The target is the acyl carrier protein from Micromonosporaceae.

Target sequence: MTADAIPPTEDIQQWLTERVAHYLDRAIADIEPDVPLAEYGVDSVYVASVFGEAEERYGVRLEPATAWDHPTVEALSKHLHSLLVLPAAPAEVPVGRAPE

Starting antibody Fv, with heavy (H:) and light (L:) chains each numbered sequentially: VH: EVQLLESGGGLVQPGGSLRLSCAASGFTFSSYAMAWVRQAPGKGLEWVSLLVGSGGYAYYADSVKGRFTISRDNSKNTLFLQMNRLRVEDTAVYFCVRLGPHGSSQDELWGRGTLVTVSS VL: DIQMTQSPSTLSASVGDRVTMTCRASQTISKLLAWYQQKPGKAPKLLIYQASTLQSGIPSRFSGSGSGTEFTLTISSLQPDDVATYYCQQRLLLFTFGLGTKVEIK

Predicted complex (target, then binder):
Amino acid sequence: MTADAIPPTEDIQQWLTERVAHYLDRAIADIEPDVPLAEYGVDSVYVASVFGEAEERYGVRLEPATAWDHPTVEALSKHLHSLLVLPAAPAEVPVGRAPE
Amino acid sequence: EVQLLESGGGLVQPGGSLRLSCAASGFTFSSYAMAWVRQAPGKGLEWVSLLVGSGGYAYYADSVKGRFTISRDNSKNTLFLQMNRLRVEDTAVYFCVRLGPHGSSQDELWGRGTLVTVSS
Amino acid sequence: DIQMTQSPSTLSASVGDRVTMTCRASQTISKLLAWYQQKPGKAPKLLIYQASTLQSGIPSRFSGSGSGTEFTLTISSLQPDDVATYYCQQRLLLFTFGLGTKVEIK
Repeated sequence: MTADAIPPTEDIQQWLTERVAHYLDRAIADIEPDVPLAEYGVDSVYVASVFGEAEERYGVRLEPATAWDHPTVEALSKHLHSLLVLPAAPAEVPVGRAPE
Repeated sequence: EVQLLESGGGLVQPGGSLRLSCAASGFTFSSYAMAWVRQAPGKGLEWVSLLVGSGGYAYYADSVKGRFTISRDNSKNTLFLQMNRLRVEDTAVYFCVRLGPHGSSQDELWGRGTLVTVSS
Repeated sequence: DIQMTQSPSTLSASVGDRVTMTCRASQTISKLLAWYQQKPGKAPKLLIYQASTLQSGIPSRFSGSGSGTEFTLTISSLQPDDVATYYCQQRLLLFTFGLGTKVEIK
């Protein structure tokens, strides 16, 4: 896992806002960084999709409970940034990726 | 026509294995998260597994972790459930479910189900 | 794990009655609750999502309410076609279904 440049929290927040807006089919401006995602109707399906993209983009594995512990775009962005700056960034192998 | 068609159910002994398939048609399969939900005869609904559109991120109910593997082949529009070390309590109708990453529940679609019977 | 408790387990009412059933979550799930209708031998049909939003094509006699831990499905005037089992489902932490409420006509 290589992270030659760690993006600032602001860049992660912009990316997360865009992905949440995409999955909700809403304008980016409609997503407030400090509003709990559950208030927008973001459920486990949306969370799984966003977390899968975050793993691809940033190389971190996120558990479903993470969205509950960090329920806003702002909180998730800070948490994701904190995972990137830690030494040893363990990522579990995604279950269900199988060659056929 | 938008369809989900499950297959691969049948009778199997405890400890055996079975692989379910769900053939999808009429929509862009790779854009959708998919799930398996089961229902034991005369009982309620139990979610089994969830897989994102890319196939890279899966979740499992505790009751099946380590025994079941969800996967998909987006080039063939097919979802799979590999079931190993089957137990009598895995006996159920297994439904393939399309869940959307979008907020519209109009995208949710259920197959008709396939029966798995685990019995000696 | 989030437990979902439905009550009553069986509900008998006359055609035209207003019927109400409840679903309680073991912890707050905000509004991330769905209601399903299932008839014997059929796949479940989504009625309500996000606690109160009616799915397209579902009759307006169905409505949902609640947030947090307590949720209600109401049928304003029971029809024969509404004889079914109704399940709630939380969607905050993966999924959990309730055990169902079976609705019968007297």

All structures and binding effects described here are computed predictions, and none has been measured.

The first variant makes the changes H:L51T and H:V52T. H:L51 has no steady target contact, while H:V52 rests against the target's A48 (residues without a prefix belong to the target). The variant ranks lower than its parent sequence, the best design so far. H:T52 still meets A48, but L:L93 loses P64. A hydroxyl may suit the alanine less than a methyl does, though either change could be responsible.

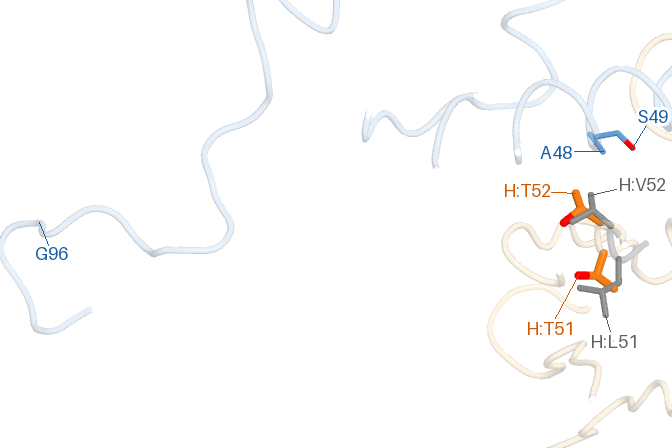
H:V52T and H:L51T near A48 and S49, with old side chains gray, new ones orange and target residues blue. Each close-up shows one of several predicted models, with close polar atoms joined by dashes; the text goes by what most predictions agree on, which may be fewer bonds.

Next come H:Y57D, H:Y59F, L:L32F and L:L94S. H:Y57 lies against F51, G52, E55 and R61 and hydrogen-bonds to the L62 backbone, while H:Y59 covers A48 and P64. L:L32 touches A38 and G41 through D43, and L:L94 touches P64 and bonds through its backbone to S44. This variant scores far below the parent sequence, and its position on the target cannot be modelled reliably. Replacing a broad ring with a carboxylate near E55 is one plausible cause.

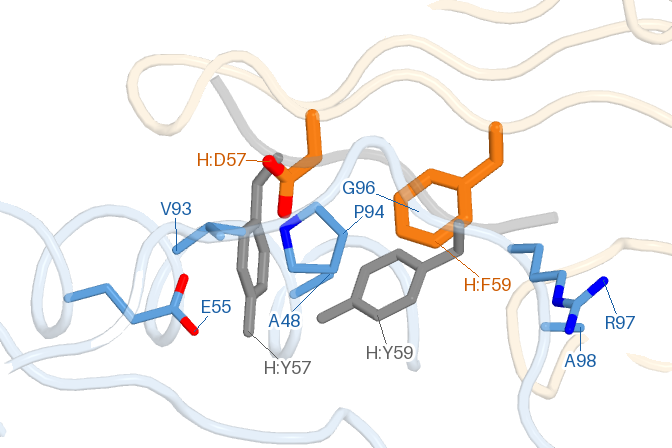
H:Y57D and H:Y59F, shown with target residues including A48 and E55.

H:L51F, H:Y57F, H:Y59P and L:L92Y revisit both tyrosines and the noncontacting H:L51, and replace a leucine that touches W68 and bonds through its backbone to S44. The combination ranks higher and becomes the parent sequence. L:Y92 keeps those contacts, reaches A38 and adds a backbone hydrogen bond to W68. H:F57 meets A48, F51, E55 and P64 without the L62 bond, H:P59 retains P64, and H:L50 gains A48. Broader nonpolar coverage may help, but no single change can take the credit.

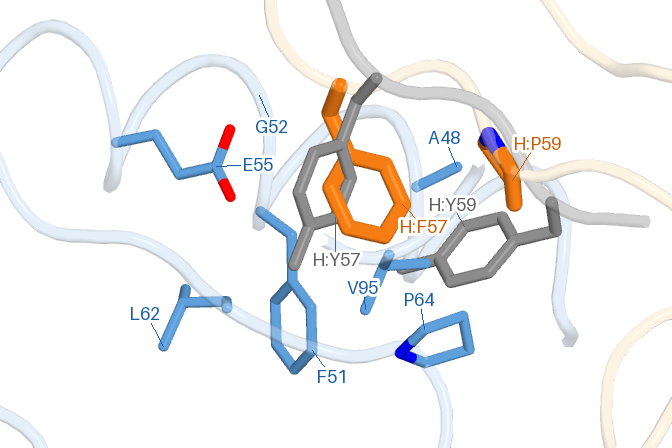
H:Y57F and H:Y59P with A48, F51, E55, L62 and P64.

L:L94V shortens the leucine that sits on P64 and bonds to S44. It scores below the parent sequence. Valine preserves both interactions, but neighboring L:F95 loses its packing against S44, suggesting that the loop is sensitive to side-chain shape here.

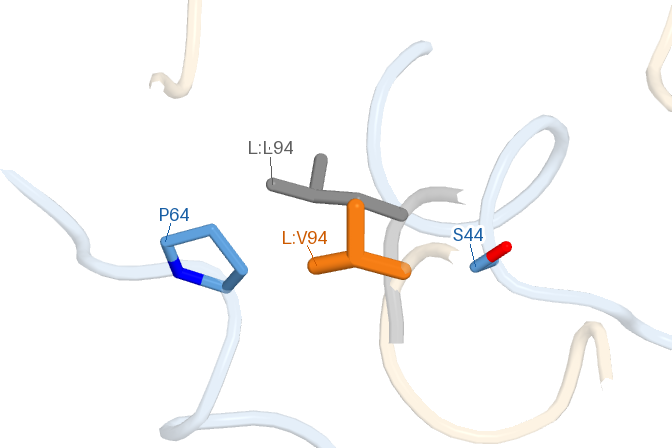
L:L94V beside S44 and P64.

The next variant combines H:V52N, H:S104V, L:L93F and L:L94S. In the parent sequence, H:V52 touches A48 and S49, H:S104 grazes Y46, L:L93 lies on A65 and W68, and L:L94 meets P64 and S44. The ranking falls far lower. Although L:F93 adds P64, L:S94 loses it, H:N52 loses A48, and H:V104 still only grazes Y46. Putting polar groups in place of nonpolar packing probably outweighs anything the new ring offers.

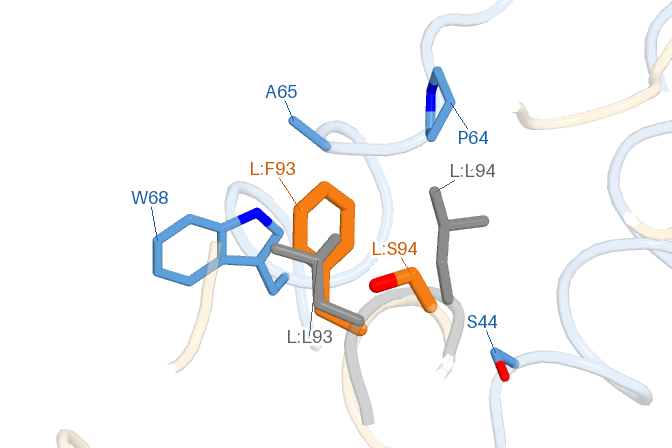
L:L93F and L:L94S with S44, P64, A65 and W68.

H:F57R and L:Y92L remove the rings that cover A48, F51, E55 and P64 on one side and A38 and W68 on the other. The result scores far below the parent sequence. The pose shifts, and H:R57 forms salt bridges with E55 and E63 and bonds to the L62 backbone, but also approaches the positive R61. L:L92 keeps only its S44 bond, and H:L50, L:L94 and L:F95 lose packing. The charge pairs apparently cannot make up for so much lost surface contact.

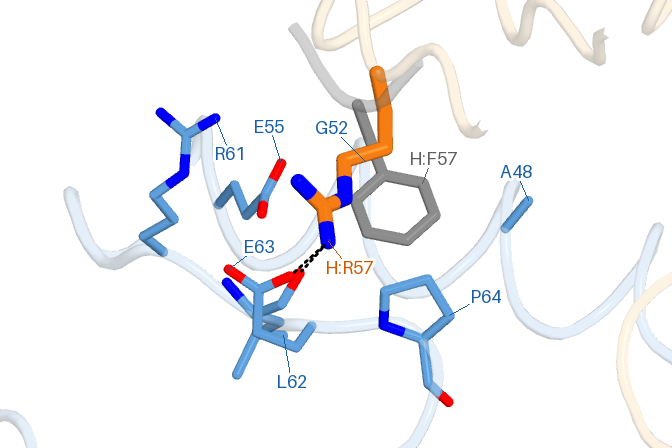
H:F57R among E55, R61, L62 and E63.

H:S104I and L:L32H replace a serine at the edge of Y46 and the leucine spanning A38 and G41 through D43. This pair ranks far lower. L:H32 gains a hydrogen bond to the V42 backbone but gives up A38, while H:I104 finds no steady contact. H:L50 and L:F95 also lose A48 and S44, respectively. Leucine may fit this loop better than a polar ring, though the isoleucine could also be at fault.

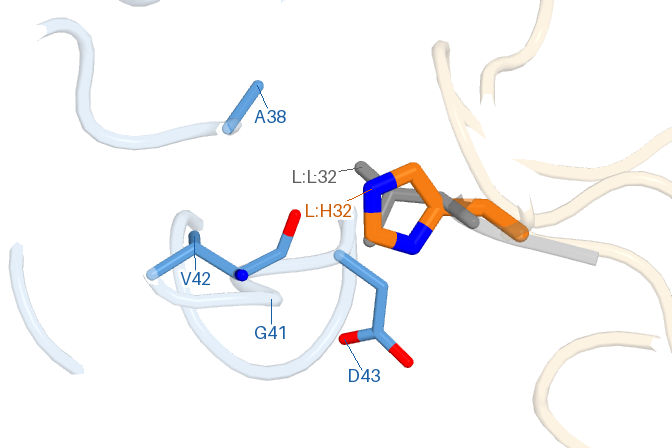
L:L32H against A38, G41, V42 and D43.

With L:L94F, the leucine at P64 and S44 grows into an aromatic ring. The variant ranks below the parent sequence. Both interactions persist, so the contacts do not explain the drop. Together with the valine result, it suggests a preference for leucine's particular shape.

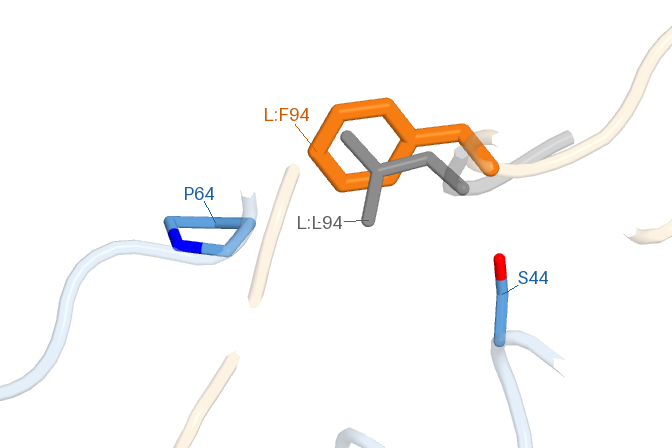
L:L94F next to S44 and P64.

L:S30T and L:Y92R alter a serine that brushes A38 and E39 and the tyrosine that packs on A38 and W68. Together they score lower. L:T30 now rests on A38, while L:R92 retains W68 but loses A38 and the backbone bonds to S44 and W68. Arginine forms no salt bridge here, so its charge may be a poor exchange for the ring.

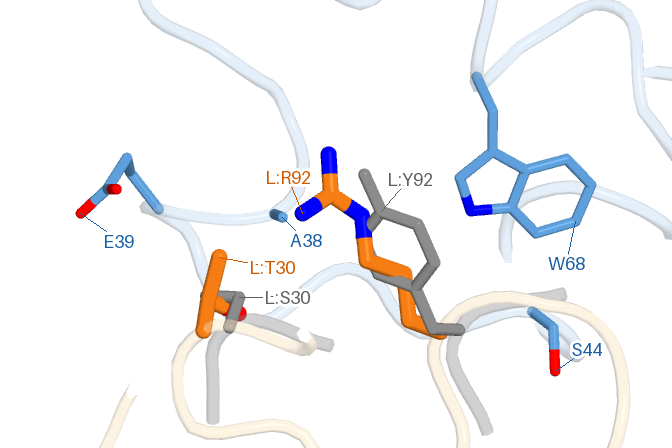
L:Y92R and L:S30T with A38, E39, S44 and W68.

H:S54K and H:P59E put charges in place of a serine just within reach of E56 and the proline on P64. The ranking is about level. In a shifted pose, H:K54 has no steady partner, while H:E59 keeps P64 and pairs with R61 but lies near the negative E63. H:F57 and the H:A58 backbone gain R61, whereas H:F57 loses E55 and P64 and H:L50 loses A48. Gains and losses seem to cancel, and the parent sequence stays.

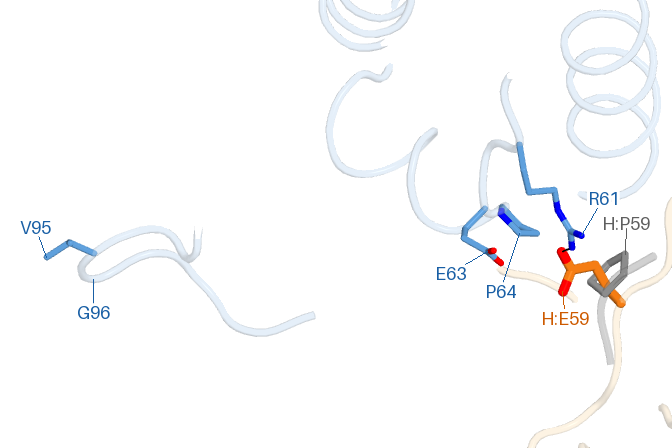
H:P59E near R61, E63 and P64.

H:S105D changes a serine with no steady target contact. It scores about the same and is not kept. The aspartate finds no partner either, which probably explains its lack of effect.

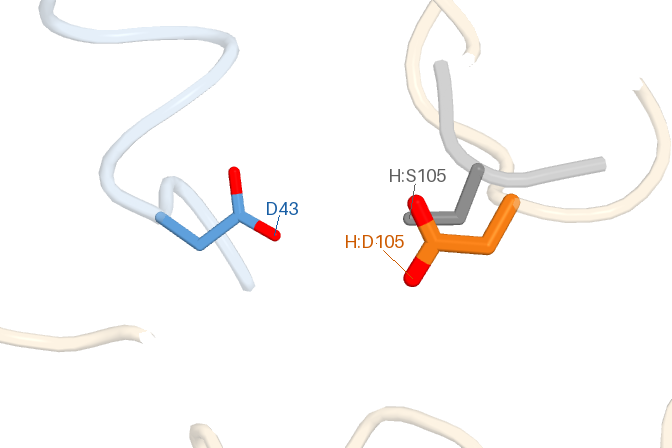
H:S105D and the target's D43.

H:G103Y and H:S105Y enlarge residues that both lack steady contact in this parent sequence. Again the ranking hardly moves, and neither change is carried forward. H:Y105 hydrogen-bonds to D43, but H:Y103 does not settle on the target and H:L50 loses A48. Added bulk appears to offer little without new packing.

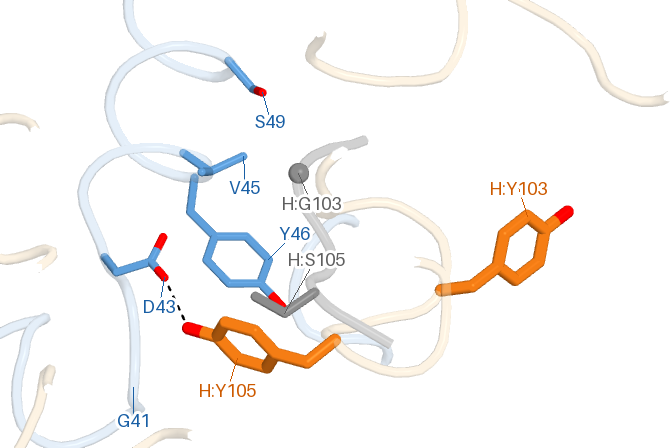
H:S105Y and H:G103Y with G41, D43, V45 and Y46.

H:H102R replaces a histidine that skims H22 and Y46, while L:L94G strips away the side chain on P64. The variant ranks lower. H:R102 gains packing on Y23, and L:G94 keeps the backbone bond to S44, but its P64 contact disappears, as does that of H:L50 with A48. Losing the leucine is a likely cost, consistent with the other changes at that position.

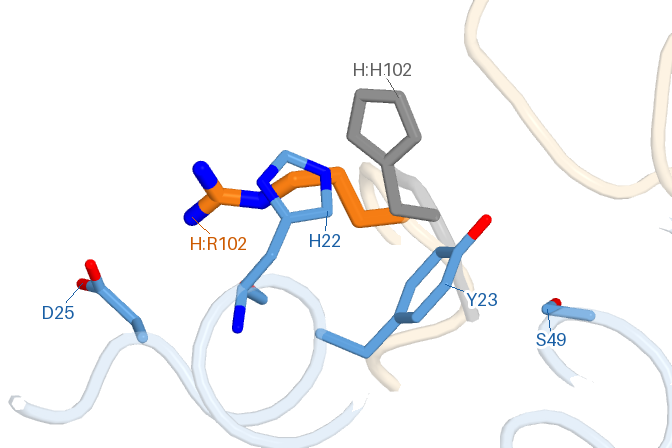
H:H102R with H22, Y23 and D25.

H:F51L and H:F57Y restore the starting residues at a noncontacting position and at the ring covering A48, F51, E55 and P64. This variant scores above the parent sequence and replaces it, with H:P59 and L:Y92 still in place. H:Y57 trades P64 for G52 and recovers the hydrogen bond to the L62 backbone. A hydroxyl that anchors an already packed ring is a plausible benefit, though H:L51 could contribute indirectly.

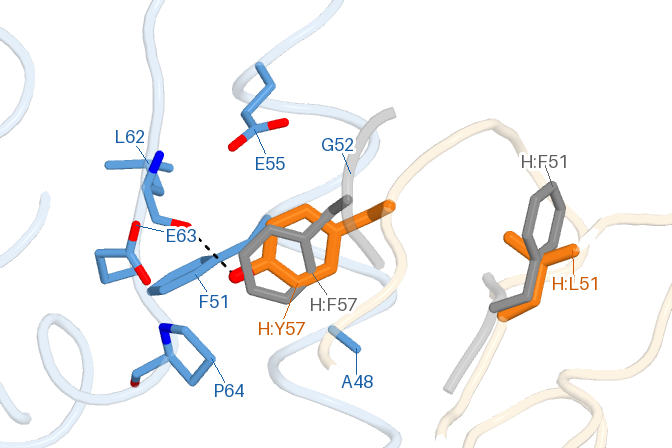
H:F57Y and H:F51L with the target's A48, F51, G52, E55 and L62.

H:G103V adds a small branched side chain where glycine now makes only glancing contact with D43 and Y46. It ranks higher and is carried forward. The pose shifts, and H:V103 nestles against L24, G41, V42 and Y46, forming a backbone-to-backbone hydrogen bond with Y23. The H:G100 backbone and H:Q106 gain bonds to Y46, and H:H102 reaches D25. Valine seems to fill a nonpolar recess that the earlier tyrosine did not engage, and may also steady the loop.

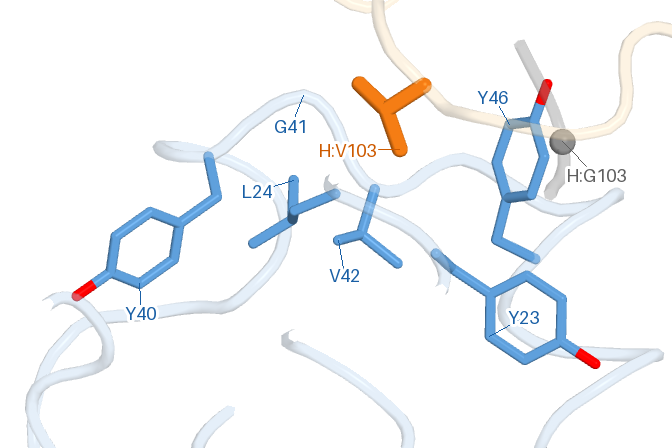
H:G103V with Y23, L24, G41, V42 and Y46, the old binder overlaid on the new pose.

H:G100I and L:F95Y change the glycine whose backbone bonds to Y46 and the phenylalanine lying on S44 and V45. The variant scores below the parent sequence. H:I100 only brushes Y46, and L:Y95 loses V45. H:V103 gains a backbone bond to Y46 but loses V42, and the H:Q106 bond disappears. Isoleucine may crowd the loop, or the new hydroxyl may be unwelcome beside V45.

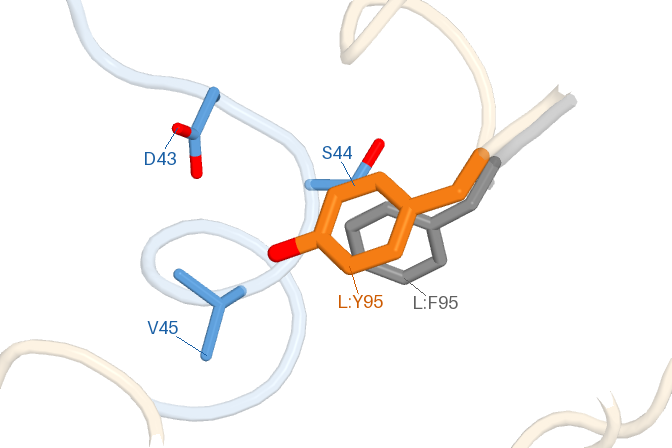
L:F95Y near D43, S44 and V45.

The best design overall carries H:Y59P, H:G103V and L:L92Y. It ranks far above the starting antibody, and its interface is predicted with confidence.

Final sequence: VH: EVQLLESGGGLVQPGGSLRLSCAASGFTFSSYAMAWVRQAPGKGLEWVSLLVGSGGYAPYADSVKGRFTISRDNSKNTLFLQMNRLRVEDTAVYFCVRLGPHVSSQDELWGRGTLVTVSS VL: DIQMTQSPSTLSASVGDRVTMTCRASQTISKLLAWYQQKPGKAPKLLIYQASTLQSGIPSRFSGSGSGTEFTLTISSLQPDDVATYYCQQRYLLFTFGLGTKVEIK

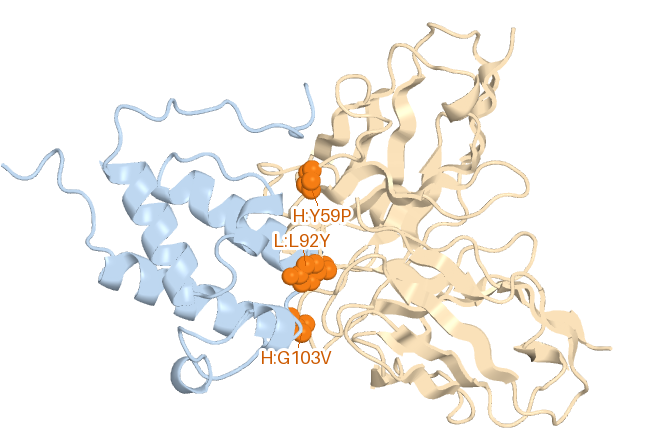
The final complex, with the target pale blue, the binder pale orange and side chains that differ from the start as orange spheres.

For this target, the predictions favor close-fitting nonpolar side chains supported by hydrogen bonds, many involving the backbone. On the heavy chain, they favor compact valine at H:103 against L24, V42 and Y46, and tyrosine at H:57 to cover A48 through E55 and bond to L62. H:V52 and H:L99 supply nonpolar contact with A48 and V45, while H:G100, H:H102 and H:Q106 bond to Y46.

On the light chain, L:R91 pairs with D43 and bonds to S44, although no variant tests it. The favored design has leucine at L:32 along G41 through D43, tyrosine at L:92 across A38 and W68, leucine at L:93 on A65 and W68, and phenylalanine at L:95 on V45. L:Y92 and H:P59 are supported only as a pair. Leucine at L:94, against P64, outranks both a smaller and a larger replacement tested alone.

The predictions argue against trading the rings at H:57 and L:92 for charges, putting polar groups at H:52, L:32 or L:95, or enlarging H:G100, though all these warnings rest on combined changes. A new salt bridge or hydrogen bond brings no predicted gain in the variants that lose established packing to make it.